# Redesigning a minibinder against a macro domain protein

The target is a macro domain-containing protein from a marine sediment metagenome.

Target sequence: MKEVTGDLWIVKADARVITTNGVVKKNGAAVMGRGVALQAAQRFPDLPLLLGHSIKRWGNIPQNFEFGDVTVVTLPVKHHWGERASLSLITSSIRLLTQLTDMMAWKVVVLPRPGCGNGGLSWGAVRPVIAPLLDDRFTIAYQAGLC

Starting binder: MKKEKELEFPSGSEIVAEIKKIVKKNDFEKLEEFVEIFEKWSKKFSENELILIILAFQSMYFRLRKSNNKKLEKEFKKVFKILYKEVEKLEAEK

Computed backbone of the complex, before any changes:
């Protein structure tokens, strides 16, 4: 697992991970909340409906979507946007992310610090749990003064 | 074709890699052959493996739909029908 200071959307990668919750609105759109998930929805307006449909069919697990040359991967960190992030959900999401990475043969996957910031977890609590589950295909991208 | 028969039980990642090649080359005839064999292979995967394969194929399907290759898109949808049927069967057995 690598760590860099940088913008998730600029760092060179095969797949870009956003942290998400499991809530779907009545119109079928996923609730994107704030932070990186909102940034993704602003960049790719189709994403909330695509994610909402996938959550209804497959549950609150990692999903992937291609928008032109950009691959966005969702990483559930909480079940409801109003909750703190769950370290057990982050762990299961990371395990599925690694299996999906193997399946897709991605060489470089960039992700934020899962469950940090709006999720209310410290990186010091999350890093020891997820770092043993990840390898050098995965890069944590963070910006100074955030989480 | 004959070497593909020698791989009786490919891994999920081998299946994803094979279909990526077929889709990239726009090879409809090879996709038809894949669909016929895939129904047999799909019965040997766990529910978790099938879900991961579905997730991988959704990414490719979205790309195909935007390419306006309707013949290839229609044939690729048969792969989803096979996958969904098998997942539903396994969920019903719980």
């Amino acid at each position: 697992m690598k760590e860099v200071t940088g913008d998730l959307w600029i760092v060179k990668a095969d797949a870009r991970v956003i942290t998400t919750n499991g809530v779907v609105k009545k119109n079928g759109a996923a609730v994107m909340g704030r932070g990186v998930a909102l940034q993704a929805a602003q960049r790719f307006p189709d994403l909330p409906l695509l994610l909402g449909h996938s959550i209804k069919r497959w549950g609150n697990i990692p999903q992937n979507f291609e928008f032109g040359d950009v691959t966005v991967v969702t990483l559930p960190v909480k079940h409801h946007w109003g909750e703190r992030a769950s370290l057990s959900l982050i762990t299961s999401s990371i395990r599925l992310l690694t299996q999906l990475t193997d399946m897709m043969a991605w060489k470089v996957v960039v992700l934020p610090r899962p469950g940090c910031g709006n999720g209310g977890l410290s990186w010091g609590a999350v890093r020891p749990v997820i770092a043993p589950l990840l390898d050098d295909r995965f890069t944590i991208a963070y910006q100074a003064g955030l989480c | 074709m004959k070497k593909e028969k020698e791989l009786e039980f490919p891994s999920g990642s081998e299946i994803v890699a094979e279909i990526k090649k077929i889709v990239k080359k726009n090879d409809f005839e090879k996709l038809e052959e894949f669909v016929e064999i895939f129904e047999k292979w799909s019965k040997k995967f766990s529910e978790n493996e099938l879900i991961l394969i579905i997730l991988a194929f959704q990414s490719m399907y979205f790309r195909l739909r935007k390419s306006n290759n309707k013949k290839l898109e229609k044939e690729f949808k048969k792969v989803f029908k096979i996958l969904y049927k098998e997942v539903e069967k396994l969920e019903a057995e719980k």

All structures and binding outcomes here come from computer prediction, not from measurement.

1. In the starting binder, our first reference, L52 lies against target Q99, L100 and M103, S13 grazes target D102 and M103, and Y84 rests on target W58. Is the S13T, L52N, Y84L variant predicted to outperform it? No, it underperforms, and the reference stays. No reliable binding pose emerges. Putting polar asparagine against a greasy patch is a plausible cause, but the three substitutions cannot be separated.

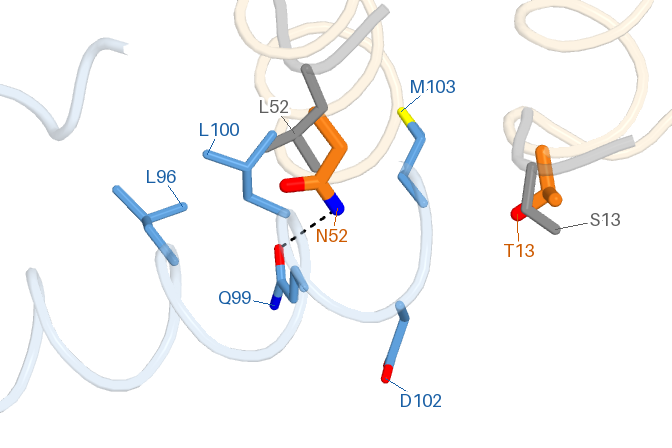
Binder L52N and S13T near target L96, Q99, L100, D102 and M103, with old side chains gray, new ones orange and target residues blue. Each close-up shows one of several predicted models, with close polar atoms joined by dashes; the discussion ignores those that don't recur across predictions.

2. Besides Y84 on target W58, the binder has I51 just reaching target I61 and E88 just reaching target R57. How do I51K, Y84K and E88A change predicted binding? They leave it about as is and are not kept. Binder K51 and A88 find no lasting partner, while K84 lies along target R57 and W58. Its long chain may offer enough packing to offset the repulsion between positive charges.

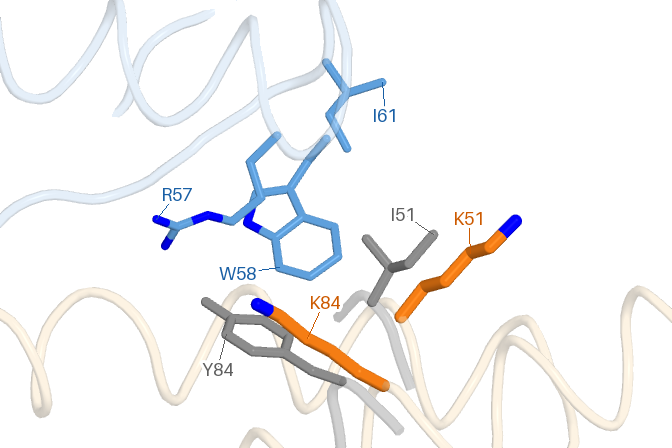
Binder Y84K and I51K beside target R57, W58 and I61.

3. Binder S13 and I51 touch the target only lightly, while L52 sits on target Q99, L100 and M103. Would S13V, I51L and L52F be expected to raise or lower binding? Lower it, most likely, so they are dropped. Again the complex cannot be placed with confidence. This step and step 1 both replace L52 and put a branched side chain at 13, so either site may be sensitive to shape.

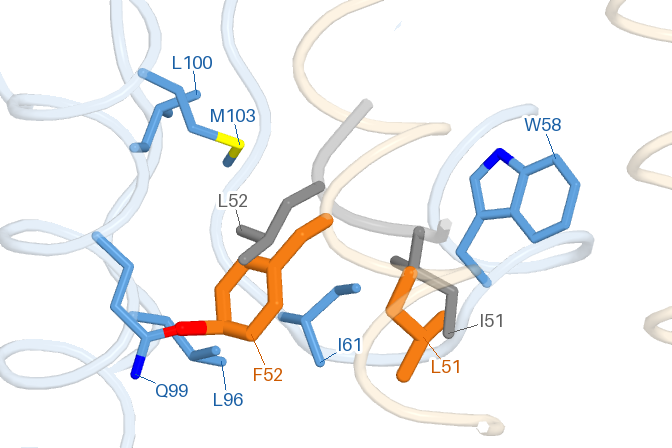
Binder L52F and I51L with target W58, I61, L96, Q99, L100 and M103.

4. Binder I53, in helix 4, leans on target M103. Is the design predicted to bind worse after I53L? No, it binds better in the model and becomes the reference. L53 keeps the same partner, and binder F62 gains contact with target D46. The contacts say little about why, though leucine generally suits a helix better than isoleucine does.

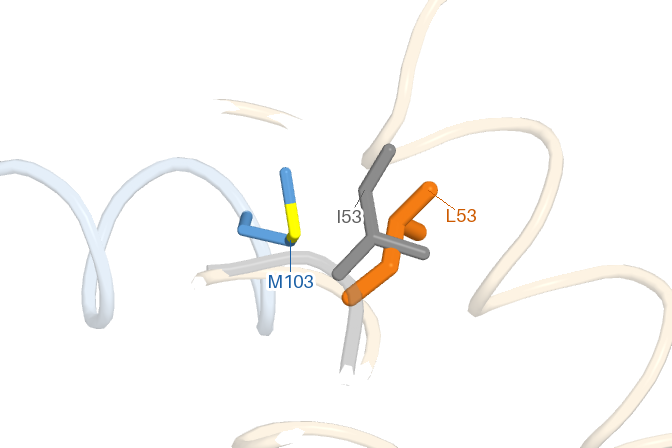
Binder I53L next to target M103.

5. Binder L55, also in helix 4, makes a backbone hydrogen bond to target N64. Does L55F raise, lower or preserve predicted binding? It preserves it and is not adopted. The ring meets target W58, I61 and Q63, and binder E91 pairs with target R57. Losses may cancel these gains, including hydrogen bonds from binder N48 to target Q99 and from binder Q58 to target S54.

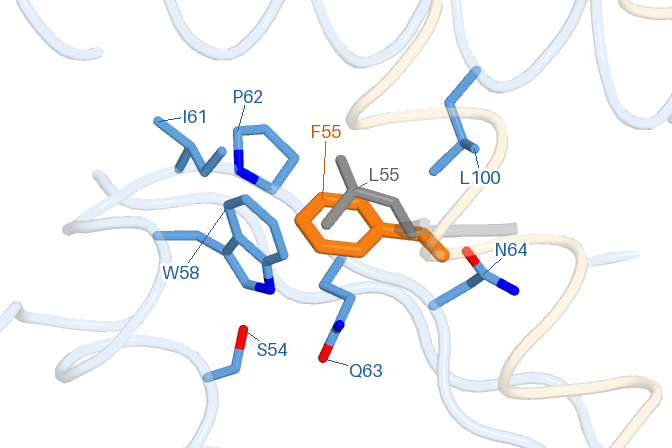
Binder L55F among target S54, W58, I61, P62, Q63, N64 and L100.

6. Binder S59 presses against F65 and E66 in a target strand. Does the S59G variant outperform the reference in predicted binding? Yes, and it is carried forward. G59 only brushes target N64, F65 and E66. Having no side chain may let the helix sit more comfortably against the strand, despite glycine's usual cost to helix stability.

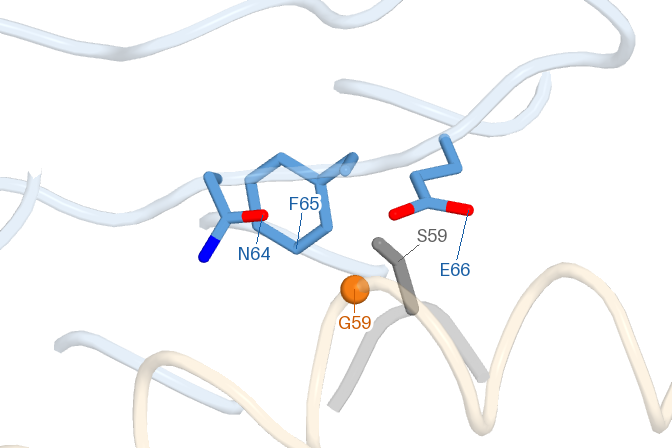
Binder S59G facing target N64, F65 and E66.

7. Binder K66 forms a salt bridge with target D46. What does K66R do to predicted binding? It leaves it much the same, so lysine stays. Arginine makes the same bridge, suggesting that either positive side chain serves.

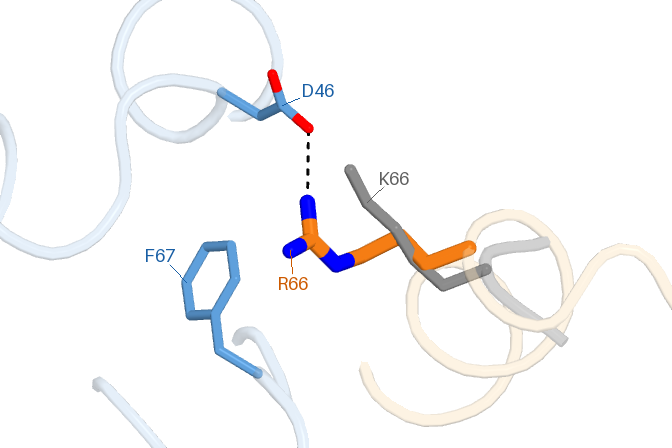
Binder K66R near target D46 and F67.

8. Binder I54 touches target W58, and Y84, in helix 5, lies on target R57 and W58. Would I54V with Y84E be expected to raise or lower binding? Raise it, by a large margin, and both enter the reference. Both new residues still touch W58, and E84 adds a salt bridge with R57. Binder I51 also reaches target W58, binder L52 reaches target L96, and binder K20 hydrogen-bonds to the backbone of target M104. Charge pairing is an attractive explanation, since lysine at 84 brought no gain in step 2, but the smaller valine may share the credit.

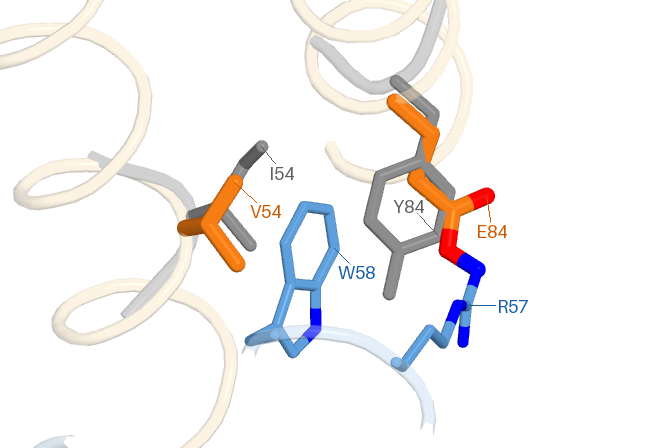
Binder Y84E and I54V beside target R57 and W58.

9. Binder S13 now rests on target M103, and binder R63 makes a salt bridge with target E66. Is predicted binding worse after S13G and R63K? No, it is about the same, and neither is kept. G13 hardly reaches M103. K63 still lies against E66 but trades the bridge for a hydrogen bond to the backbone of target G68, so that bridge seems replaceable.

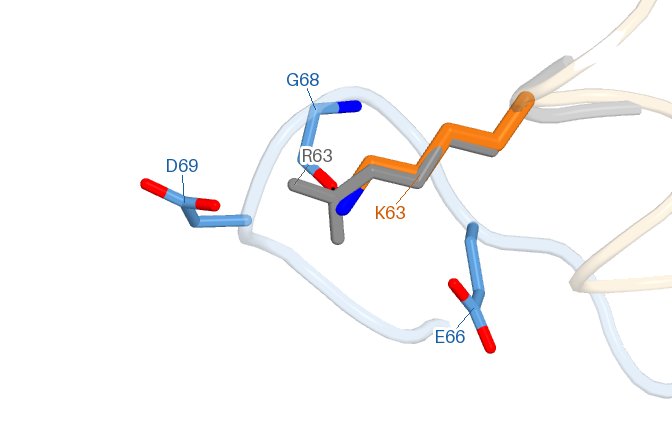
Binder R63K near target E66, G68 and D69.

10. Binder L52 covers target L96, Q99, L100 and M103. Binder L55 touches target P62, Q63, L96 and L100 and bonds through the backbone to N64, while binder M60 skims target E66. Do L52F, L55Y and M60V raise, lower or preserve predicted binding? They lower it sharply and are discarded. The pose shifts: F52 retains only M103, Y55 only Q63 and L100, and V60 has no stable contact. Binder S13 and A56 also leave target M103. Two rings may crowd this patch. Since phenylalanine at 55 was tolerated and F52 also appeared in step 3, position 52 is a suspect, though it is never changed alone.

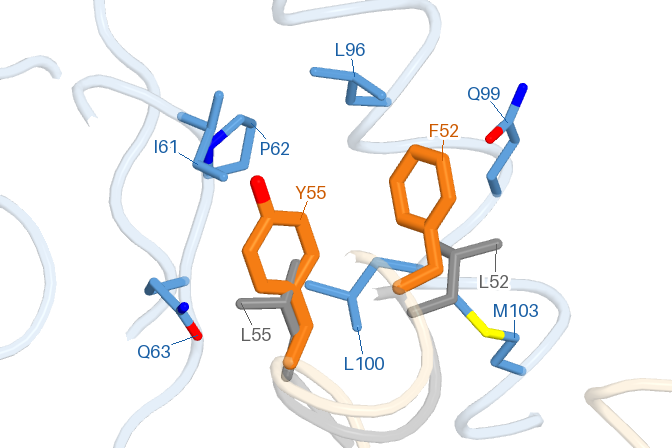
Binder L55Y and L52F with target I61, P62, Q63, L96, Q99, L100 and M103.

11. Binder L55 sits on target P62, Q63, L96 and L100. Binder Q58 touches target F65 and hydrogen-bonds to target S54 and the N64 backbone, and binder F62 rests on target L50. Is the L55M, Q58S, F62P variant predicted to outperform the reference? Yes, and it takes over. M55 keeps most of leucine's contacts, S58 bonds to target Q63, and P62 touches target L50, F65, E66 and F67. Binder A56 gains a backbone hydrogen bond to target N64, binder S13 bonds to the target M103 backbone, and binder K20 switches from target M104 to a salt bridge with E66. The contacts that binder I51 and L52 gained in step 8 disappear. Smaller residues at 58 and 62 may let the helix nestle against the strand, but no single substitution can be credited.

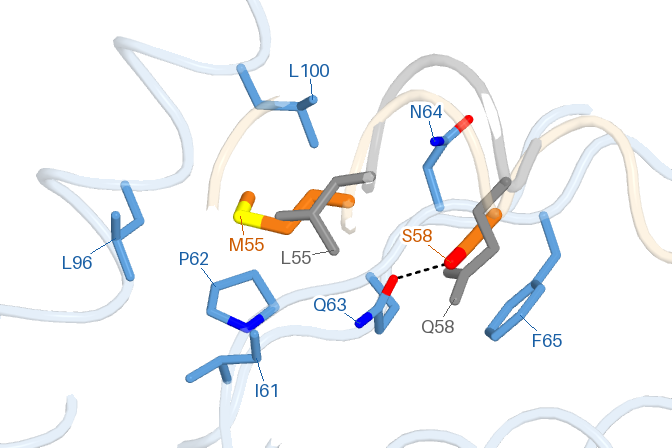
Binder L55M and Q58S among target I61, P62, Q63, N64, F65, L96 and L100.

12. Binder V16, in helix 2, touches target M103 and M104. How does V16A change predicted binding? Hardly at all, so valine stays. Alanine reaches only M103, while binder K24 and M60 pick up contacts with target E66. The M104 contact may be dispensable, or these gains may compensate.

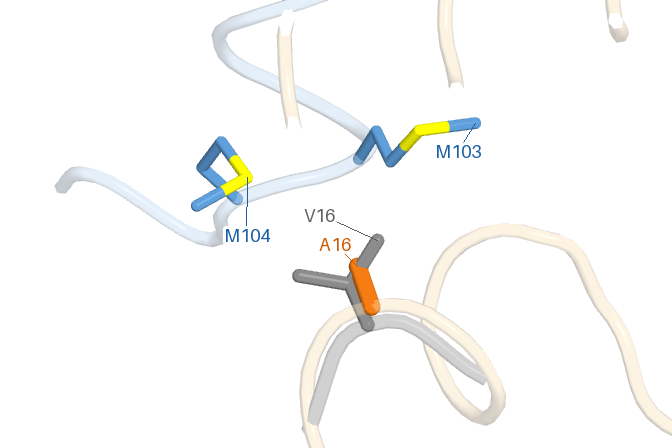
Binder V16A beside target M103 and M104.

13. Binder E6, F38 and E86, in helices 1, 3 and 5, have no lasting contact with the target. Would E6K, F38L and E86N be expected to raise or lower binding? Lower it, most likely, and they are set aside. The new residues also stay clear of the target. Binder F80 gains target W58, but binder S13 loses its bond to target M103 and binder L52 loses target L100. The effect looks indirect, perhaps through the binder's own packing.

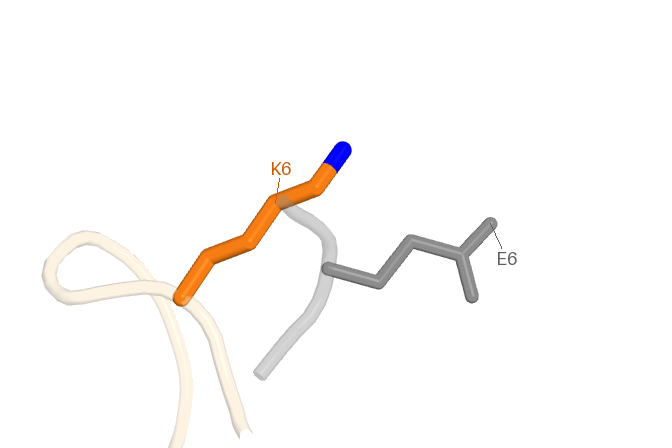
Binder E6K, with the old binder laid onto the new pose and no target residue close enough to draw.

14. Binder K77, in helix 5, has no regular partner on the target. Is the design predicted to bind worse after K77E? No, it binds about the same in the model, and the reference stands. E77 forms a salt bridge with target R57 and binder F80 meets target W58, but binder K81 comes near the like-charged R57. With binder E84 already there in the reference, another acid may add little.

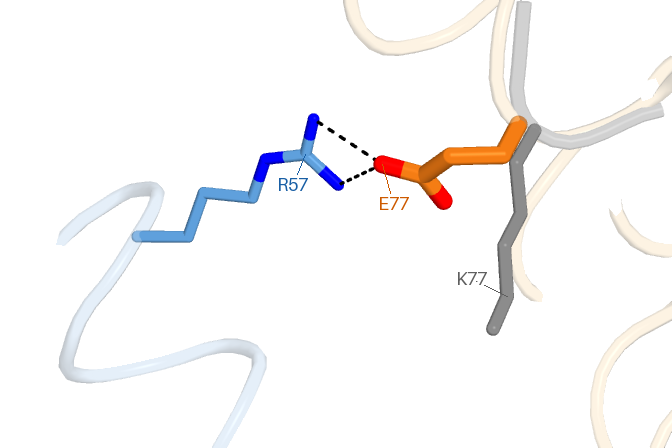
Binder K77E near target R57.

15. Binder K30, in helix 3, makes no consistent contact with the target. Does K30D raise, lower or preserve predicted binding? It preserves it and is not retained. D30 finds no partner either, which probably explains why reversing the charge matters so little, although binder F80 again touches target W58.

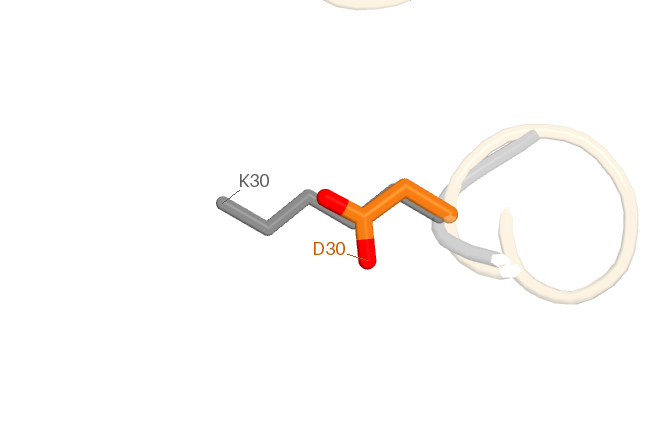
Binder K30D, with no target residue close enough to draw.

The best design overall comes from step 11 and carries I53L, I54V, L55M, Q58S, S59G, F62P and Y84E. It is predicted to bind far better than the starting binder, with a confidently modelled interface.

Final sequence: MKKEKELEFPSGSEIVAEIKKIVKKNDFEKLEEFVEIFEKWSKKFSENELILLVMAFSGMYPRLRKSNNKKLEKEFKKVFKILEKEVEKLEAEK

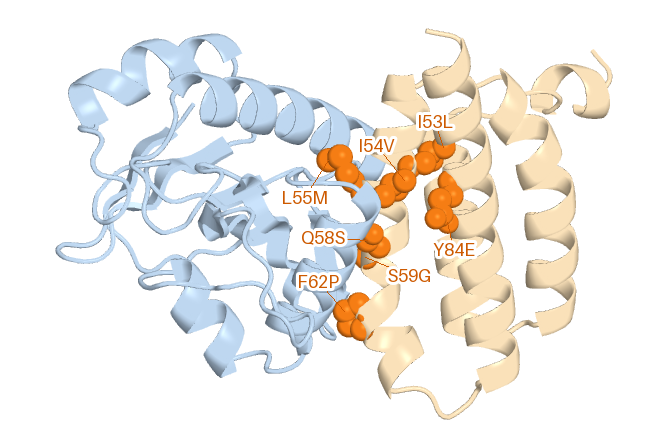
The final complex, with the target pale blue, the binder pale orange and side chains that differ from the start as orange spheres.

So what does this target want from a binder? The predictions favor nonaromatic hydrophobic side chains on the patch around target L96, L100 and M103: leucine at binder 52 and 53 and methionine at 55. Binder V16 and hydrogen bonds from binder S13 and N48 support them. Facing the target strand from Q63 to F67, the predictions favor small residues. Binder S58 bonds to Q63, the backbone at binder 55, 56 and 59 bonds to N64, and G59 also bonds to E66, which pairs with binder K20. Binder P62 covers the strand's end and joins binder Y61 on target L50. At target R57 and W58, the favored pair is valine at binder 54 and glutamate at 84. Apart from L53 and G59, the favored substitutions were tested only in groups.

The predictions argue against replacing binder L52 with a polar or aromatic residue, especially alongside a ring at 55 or a branched residue at 13. They give no reward for a second acid near target R57, and they suggest caution with distant substitutions, which can disturb the interface without touching it.